The target is a VapC family toxin from a type II toxin-antitoxin system of an unclassified Anabaena, and the sequence used may be just one domain of it. The site is a patch of helices and adjoining loops, with hydrophobic side chains bordered by charged ones. The binder is a 120-residue nanobody, numbered sequentially rather than by an antibody scheme.

Target sequence: MKSEIIIDTSPLVAFIDKSDNFHEWTVEKWKNSRPPLFTCEAVIAESGFLLQNVHGGESAILSLLEAEVIKIPFNLSEEVTVIKQLMQQYQFPCL

Starting nanobody: EVQLVESGGGLVQAGGSLRLSCAASGFTLDDDFVYWYRQAPGKEREWVAAIYPDGITDYADSVKGRFTISRDNSKNTVYLQMNSLKPEDTAVYYCNVLDIYSDDGPKFYWGQGTQVTVSS

Co-folded model of the target and the binder:
């Protein structure tokens, strides 16, 4: 079973927004994170909302998805562990 | 105009070496996250290696110890040195650059890919 790395709204926003108080800490943690980092539509939507006033912020989210640095699991049967962890850890629906 | 151009691919015998290059124009690589990916026919794209803004590197388990990613800021180029190549390394190799420190906001770039073929 593969080890999957999950990214939440806070680290995603902090990574993209270099003025965020946790930006440097988040970049350091990112260096320990093997791509792809798994996430879900709810996190993407929330991150987009929080980044709407950050220059280039929304387009950066889309670019990370396009490059598959971050990924929304599509195959439910193979991604159930990741999806369950997202639903439990972050307490919102990812499906 | 911003471009990434991969080069250095080719045909090599098992146990051989190749050095791939990913040359950037129109922006500076020195503050970027750079990734190498590969995709073999009929398979999903897989991450191979990364080099981060302060020079820290990381590798997929399947290539660790054989592949080395490096950056030459004077040439605005990232390299992937591939040693002890195996037939399983046969794929199109892509570089991918995330420039989160750009003055115009975060930017993201792909190259067109370069073919690596390892014969047994």
């Amino acid at each position: 079973m593969k080890s999957e790395i999950i990214i939440d709204t806070s680290p995603l926003v902090a990574f993209i927004d270099k003025s965020d108080n946790f930006h440097e800490w988040t970049v350091e943690k990112w260096k320990n994170s093997r791509p792809p980092l798994f996430t879900c539509e709810a996190v993407i939507a929330e991150s987009g909302f929080l980044l709407q006033n950050v220059h280039g912020g929304e387009s950066a989210i889309l670019s990370l998805l396009e490059a598959e640095v971050i990924k929304i699991p599509f195959n439910l049967s193979e991604e159930v562990t990741v999806i369950k962890q997202l639903m439990q850890q972050y307490q919102f629906p990812c499906l | 105009e911003v471009q990434l151009v991969e080069s250095g691919g080719g045909l090599v015998q098992a146990g051989g070496s190749l050095r791939l290059s990913c040359a950037a124009s129109g922006f500076t690589l020195d503050d970027d996250f750079v990734y190498w990916y590969r995709q073999a026919p009929g398979k999903e794209r897989e991450w191979v290696a990364a080099i981060y803004p302060d020079g820290i590197t990381d590798y997929a388990d399947s290539v660790k110890g054989r592949f080395t990613i490096s950056r030459d800021n004077s040439k605005n180029t990232v390299y992937l040195q591939m040693n002890s190549l195996k037939p399983e390394d046969t794929a199109v190799y892509y570089c991918n650059v995330l420039d989160i420190y750009s003055d115009d906001g975060p930017k993201f770039y792909w190259g067109q890919g370069t073919q690596v073929t390892v014969s047994s």

At the start, CDR1 lies against the target's Phe15, Trp30 and Pro35, CDR2 meets its Lys31, and CDR3 reaches from its Lys18 across to Ser63 and Leu64. Each round places one or two mutations in the template, the best design so far, and is compared with it. All structures and outcomes are computed predictions, unconfirmed by experiment.

Round 1 tries F33V in CDR1, where the phenylalanine rests against the target's Phe15, Val27 and Trp30. The variant ranks far worse and is dropped. No reliable pose emerges, so there are no new contacts to read, but valine is probably too short to fill the space beside those hydrophobic residues.

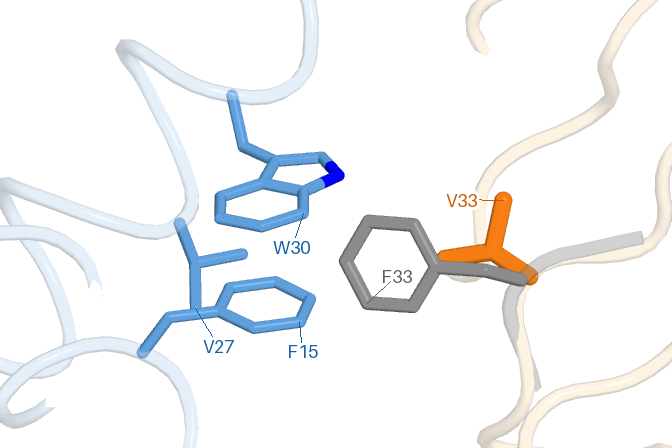
F33V laid onto the template's pose near the target's Phe15, Val27 and Trp30, with the old side chain gray, the new one orange and target residues blue. Throughout, dashed lines are the polar contacts of just the one model drawn; only those that persist from model to model count as bonds in the text.

Round 2 makes F33H, replacing the same ring that touches the target's Phe15, Val27 and Trp30. This is expected to be a much weaker binder, and again it cannot be placed with confidence. Histidine is aromatic but smaller and more polar, which suggests that a ring alone is not enough here.

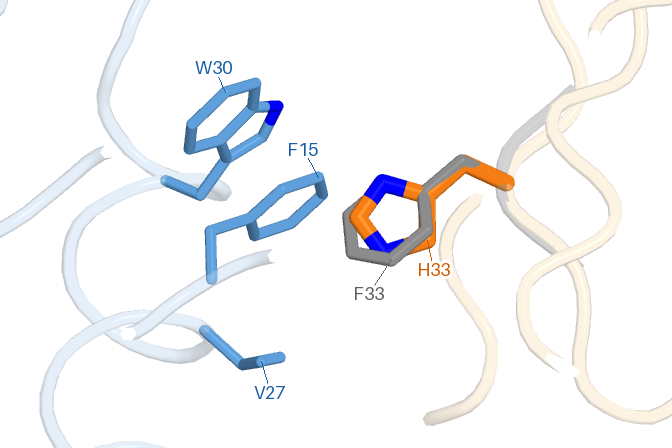
F33H laid onto the template's pose, with the target's Phe15, Val27 and Trp30.

Round 3 combines I100E and D103G in CDR3. Ile100 leans on the target's Phe15, while Asp103 only grazes its His55. The pair ranks far worse and yields no dependable pose. A carboxylate beside a hydrophobic ring could be costly, and glycine could loosen the loop, but the two effects cannot be separated.

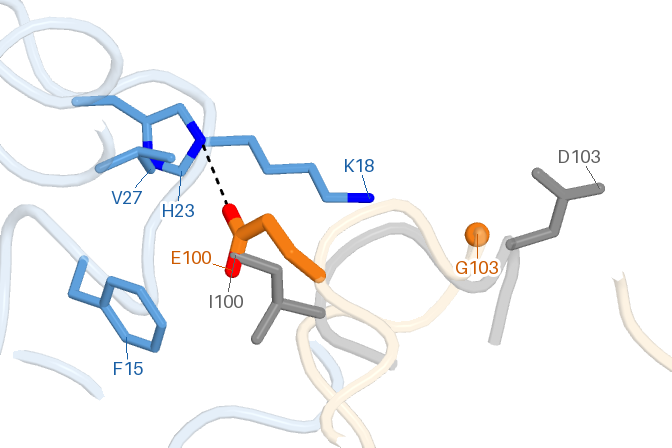
I100E and D103G, with the target's Phe15, Lys18, His23 and Val27.

Round 4 pairs D58N in CDR2 with F108S in CDR3. Asp58 has no lasting contact with the target, and Phe108 lies against the target's Ser63. The design ranks better and becomes the template. Asn58 hydrogen bonds to the target backbone at Lys31 and Ser33, and Ser108 keeps the Ser63 contact. Elsewhere the binder's Arg45 forms a salt bridge with Glu68, its Asn96 meets Ala67, and its Asp103 gains a backbone hydrogen bond with His55. The amide's ability to donate hydrogen bonds may help, as may less bulk at 108, though neither mutation is tested alone.

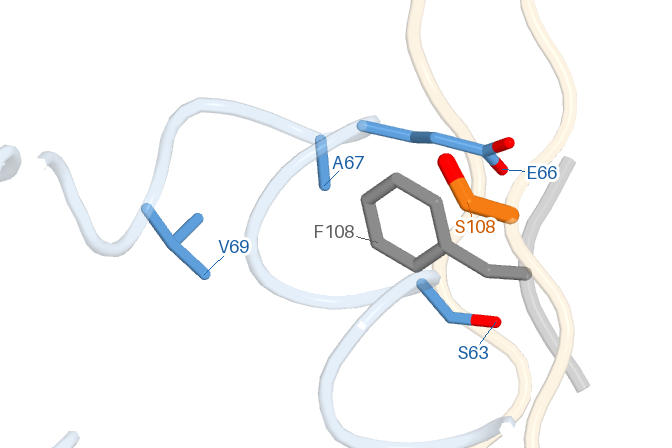
F108S, with the target's Ser63, Glu66, Ala67 and Val69.

In round 5, P53D changes a CDR2 proline that makes no consistent target contact. A stronger binder is expected, and the mutation joins the template. Asp53 forms a salt bridge with the target's Lys31, and the binder's Phe33 and Asp54 gain contact with that lysine too. The likely benefit is a complementary charge at a previously idle position, though removing proline may also let the loop settle.

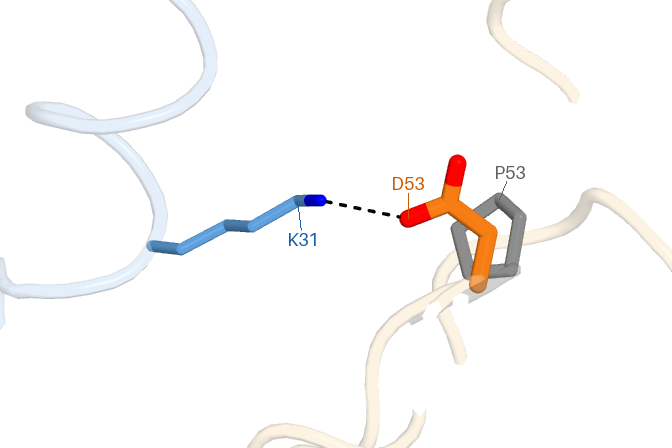
P53D, with the target's Lys31.

Round 6 tries F33Y with Y52D. Phe33 now touches the target's Phe15, Trp30 and Lys31, and Tyr52 lies along that same lysine. The result ranks worse, so the template stands. Asp52 adds a salt bridge to Lys31, but Tyr33 retains only Phe15, and despite some gains elsewhere, the binder's Tyr35 loses its hydrogen bond to Trp30 and its Leu98 leaves Leu64. Either the added hydroxyl or the missing ring at 52 could be unsettling the packing.

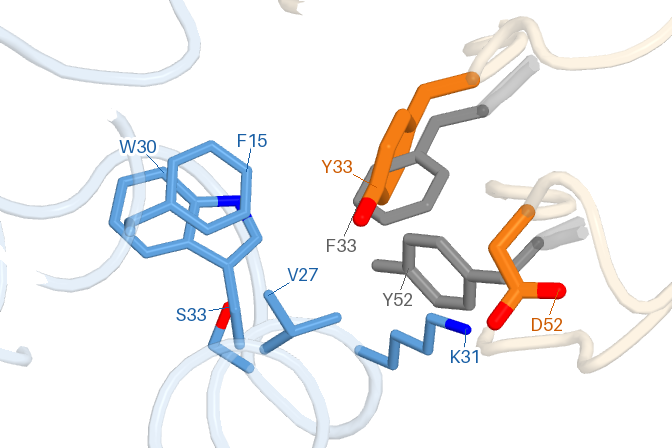
F33Y and Y52D, with the target's Phe15, Val27, Trp30, Lys31 and Ser33.

Round 7 makes Y101D in CDR3, where the tyrosine rests on the target's Lys18 and shares a backbone hydrogen bond with it. The ranking is essentially unchanged, and the mutation is not kept. Asp101 forms a salt bridge with Lys18, while the binder's Ile100 slips off Phe15. The gain and loss may cancel, or an exposed charge pair may simply be worth little.

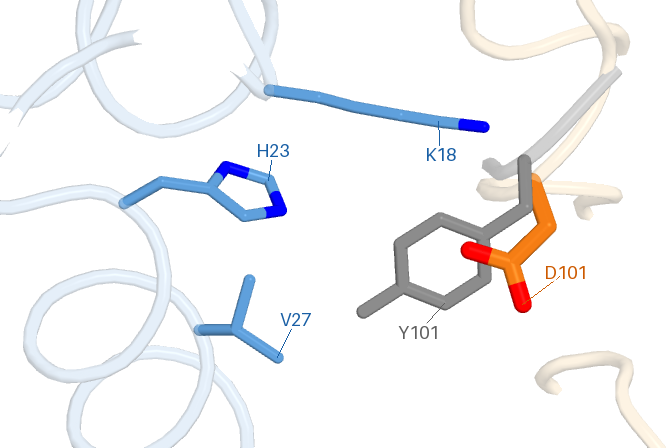
Y101D, with the target's Lys18, His23 and Val27.

Round 8 tests S108L, replacing a serine that sits against the target's Ser63 and Ala67. It ranks far worse. Leucine touches the same residues, but the binder's Tyr37 loses Glu68, its Asn96 loses Ala67, and its Pro106 loses a backbone hydrogen bond with Ser63. New contacts from Leu98 to the target's Phe15 and from Tyr101 to its His23 do not compensate. A bulky nonpolar group here seems to push the neighboring binder surface off the helix.

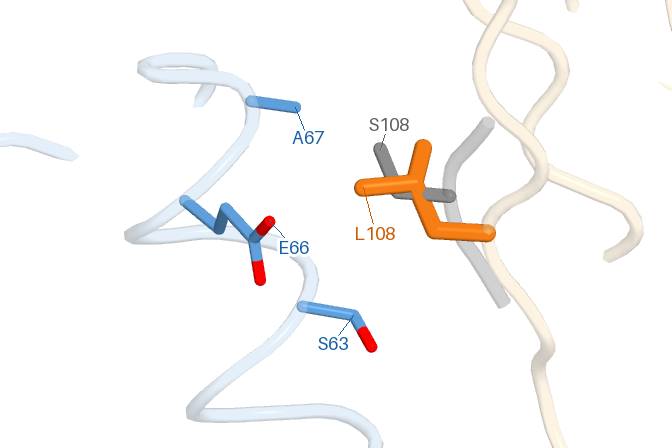
S108L, with the target's Ser63, Glu66 and Ala67.

Round 9 brings L98I, at a CDR3 leucine in contact with the target's Leu64. The variant is expected to be a weaker binder and is set aside. Ile98 touches the target's Ala67 and Val69 in place of Leu64. Since the two side chains are equally large and similarly hydrophobic, shape is the likely cause, with isoleucine branching closer to the backbone.

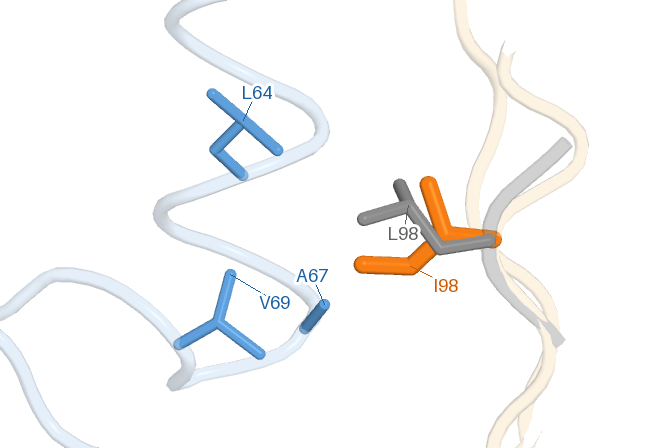
L98I, with the target's Leu64, Ala67 and Val69.

Round 10 joins Y52Q to K107L. Tyr52 flanks the target's Lys31, and Lys107 in CDR3 just brushes its Ser63. Together they rank worse. Gln52 still touches Lys31, Leu107 remains marginal, and the binder's Ile100 picks up Val27, so the contacts do not explain the decline. Loss of the ring at 52 is one possibility.

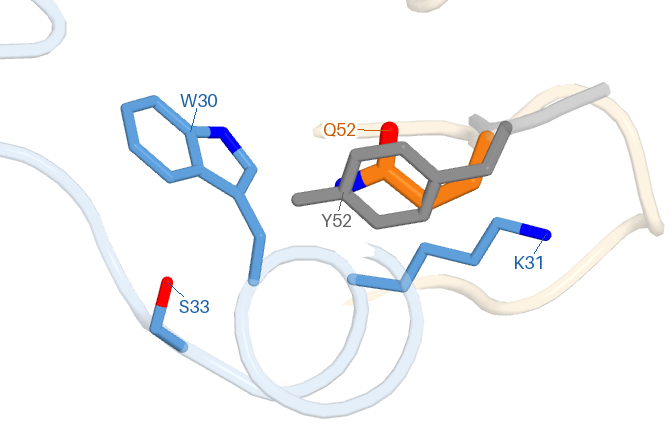
Y52Q, with the target's Trp30, Lys31 and Ser33.

Round 11 tries Y101I, at the tyrosine that lies on the target's Lys18 and has a backbone hydrogen bond with it. The variant ranks level with the template, which stays. Ile101 keeps the hydrogen bond and gives up the packing, suggesting that the ring adds little.

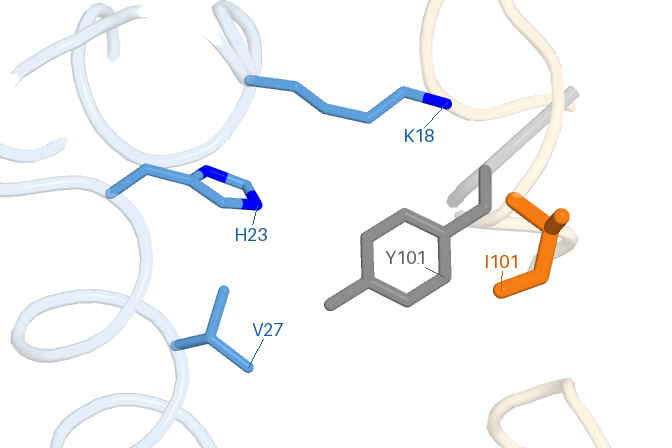
Y101I, with the target's Lys18, His23 and Val27.

Round 12 combines F33L and Y101R. Phe33 contacts the target's Phe15, Trp30 and Lys31, and Tyr101 contacts its Lys18. A weaker binder is expected. Leu33 hardly reaches its former partners, while Arg101 preserves the backbone hydrogen bond with Lys18. Earlier rounds make position 33 the likelier cause, but a positive charge beside the lysine could also contribute.

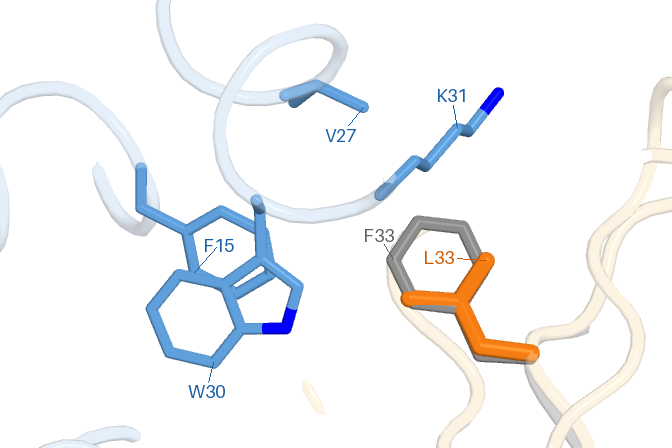
F33L, with the target's Phe15, Val27, Trp30 and Lys31.

In round 13, Y52W enlarges the ring that lies along the target's Lys31. It ranks about the same and is not adopted. Trp52 keeps that contact while others shift. The binder's Asn58 hydrogen bonds to the backbone of Asn32 and its Tyr101 reaches Phe15 and Ile16, but its Phe33 and Asp54 lose packing with Lys31 and its Tyr35 loses the bond to Trp30. The larger ring appears to trade one set of contacts for another.

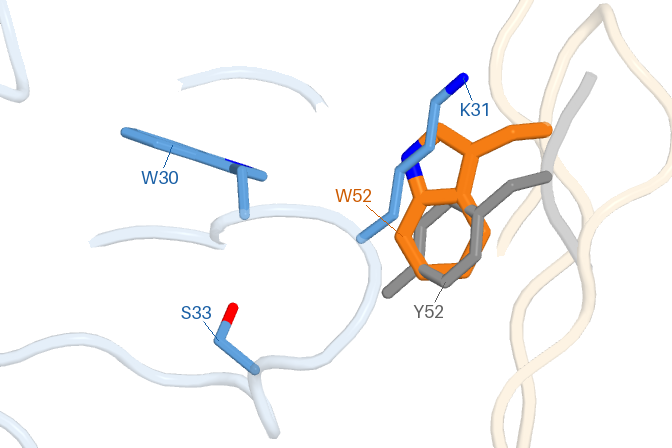
Y52W, with the target's Trp30, Lys31 and Ser33.

Round 14 makes Y101L, again replacing the ring beside the target's Lys18. No real change in ranking follows, and tyrosine stays. Leu101 retains only the backbone hydrogen bond with Lys18. With aspartate and isoleucine also tolerated, the side chain here seems to matter little.

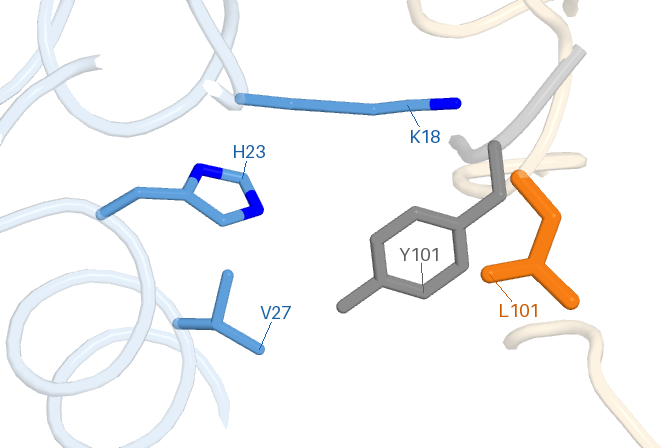
Y101L, with the target's Lys18, His23 and Val27.

Round 15 tests I100T, at the isoleucine resting against the target's Phe15. The variant is expected to bind about as well as the template and is not carried forward. Thr100 gives up Phe15 and gains a backbone hydrogen bond with the target's Lys18. Threonine shares isoleucine's branching near the backbone, which may preserve the loop while the new bond offsets the lost packing.

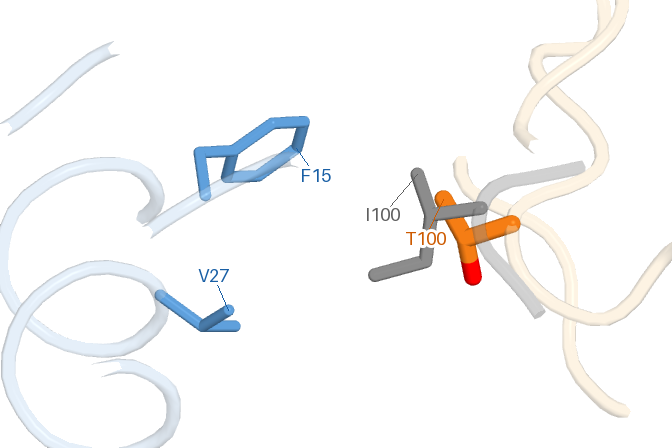
I100T, with the target's Phe15 and Val27.

Round 16 introduces P106I in CDR3. The proline touches the target's Ala60 and has a backbone hydrogen bond with its Ser63. This design ranks better and takes over as the template. Ile106 keeps both interactions and extends its packing to the target's Phe15, Ser63 and Leu64, while the binder's Ile100 gains a backbone hydrogen bond with Lys18. Isoleucine probably fills a hydrophobic hollow that proline's compact ring cannot reach into.

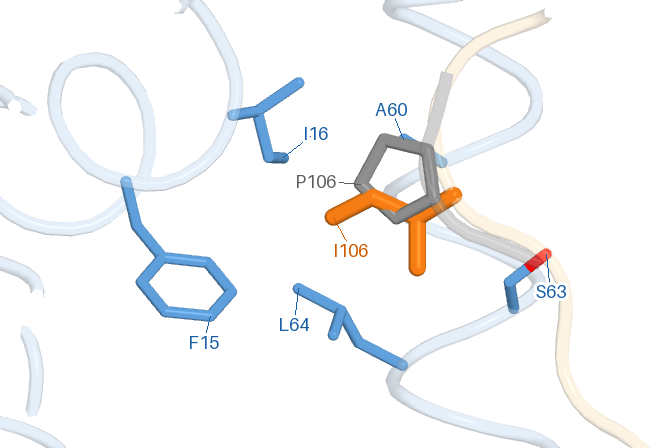
P106I, with the target's Phe15, Ile16, Ala60, Ser63 and Leu64.

Round 17 tries D54L in CDR2, where the aspartate touches the target's Lys31 and forms a salt bridge with it. The ranking holds steady, and the template is retained. Leu54 makes no persistent target contact. The binder's Asp53 may already satisfy the lysine's charge, leaving the second acid largely redundant.

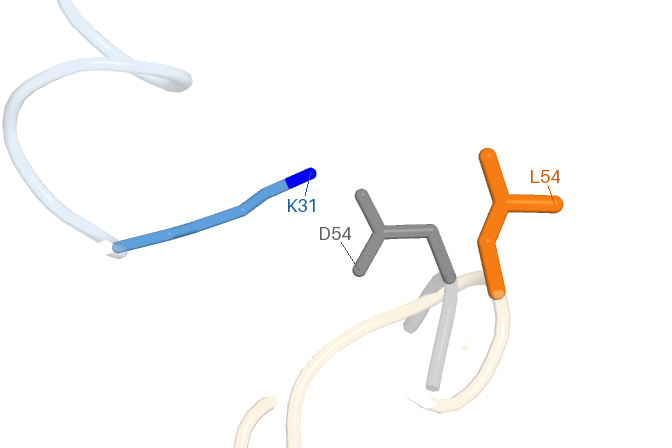
D54L, with the target's Lys31.

Round 18 pairs Y35L in CDR1 with I100L. Tyr35 hydrogen bonds to the target's Trp30 and lies against its Pro35 and Val69, while Ile100 touches Phe15 and has the backbone bond with Lys18. The combination ranks worse. Leu35 cannot make the hydrogen bond and only skims Pro35 and Val69, and Leu100 keeps Phe15 but loses the Lys18 bond. The binder's Phe33 also leaves Trp30, although its Tyr101 gains a bond to His23. Lost contact around the tryptophan is a plausible cause, but neither mutation is isolated.

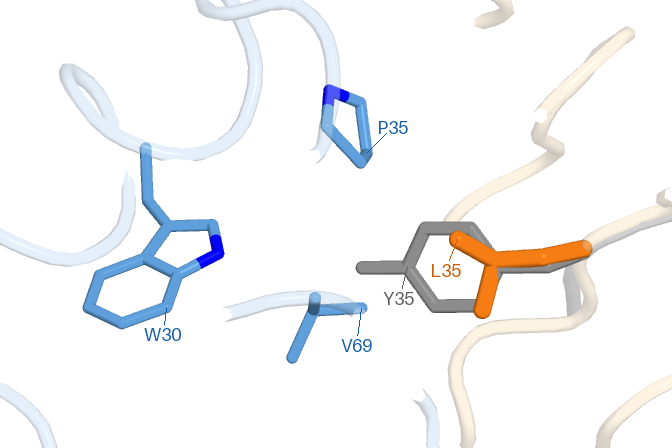
Y35L, with the target's Trp30, Pro35 and Val69.

Round 19 makes S108N, at the serine beside the target's Ser63 and Ala67. It ranks on a par with the template, so serine remains. Asn108 hydrogen bonds to the target's Glu66 and the backbone of Ser63, and touches Glu66 and Ala67. These bonds may only repay the cost of displacing water, but the contrast with leucine suggests that polarity matters here as well as size.

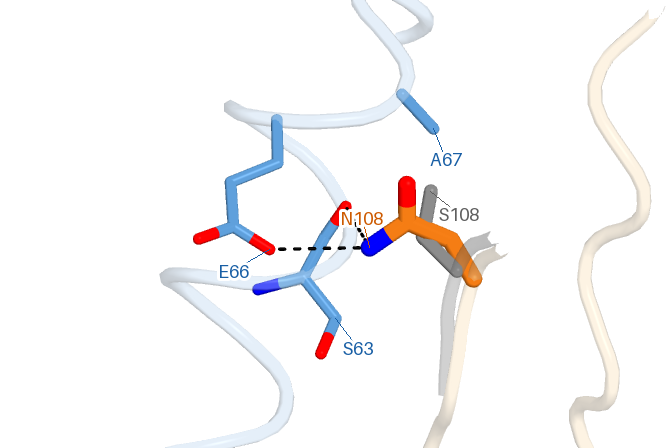
S108N, with the target's Ser63, Glu66 and Ala67.

The best design overall is the template from round 16, carrying P53D, D58N, P106I and F108S. It ranks far better than the starting nanobody, and its interface is predicted with confidence.

Final nanobody: EVQLVESGGGLVQAGGSLRLSCAASGFTLDDDFVYWYRQAPGKEREWVAAIYDDGITNYADSVKGRFTISRDNSKNTVYLQMNSLKPEDTAVYYCNVLDIYSDDGIKSYWGQGTQVTVSS

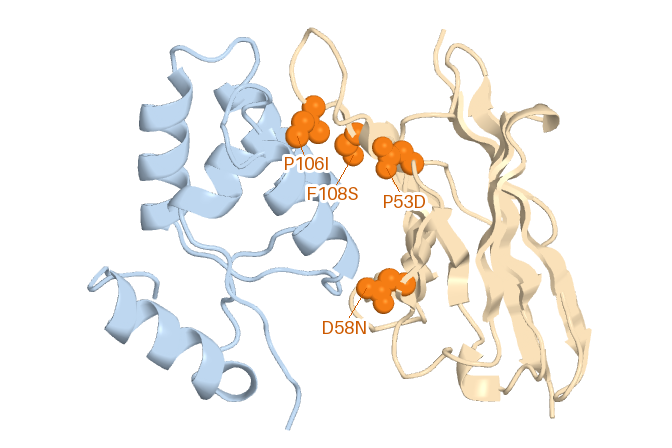
The final complex, with the target pale blue, the binder pale orange and the side chains that differ from the start as orange spheres.

The predictions favor a binder that closely fits the hydrophobic surface around the target's Phe15, Trp30 and Leu64. Binder position 33 does best with phenylalanine, position 98 prefers leucine to isoleucine, and position 106 gains from an isoleucine that reaches Phe15 and Leu64. Tyr35, with its hydrogen bond to the target's Trp30, looks worth keeping, though it is only changed as part of a pair.

Around that center, the predictions favor an acid at binder position 53 facing the target's Lys31, probably with an aromatic ring at 52 alongside. Position 108 suits a small polar residue such as serine or asparagine, and Asn58, introduced together with Ser108, offers an amide to the target backbone. The binder's framework also takes part, with Trp47 on Arg34 and Pro35, Tyr37 and Trp110 near Ala67 and Glu68, and Glu44, Arg45 and Asp61 paired with Lys71, Glu68 and Arg34, although none of these is varied. Binder positions 54 and 101 appear tolerant, and 100 accepts threonine.

The predictions argue against a smaller or more polar side chain at binder position 33, a bulky hydrophobic one at 108 and, less certainly, a charge at 100 beside the target's Phe15. They give no reason to add salt bridges or hydrogen bonds at the rim if the central packing is lost in exchange.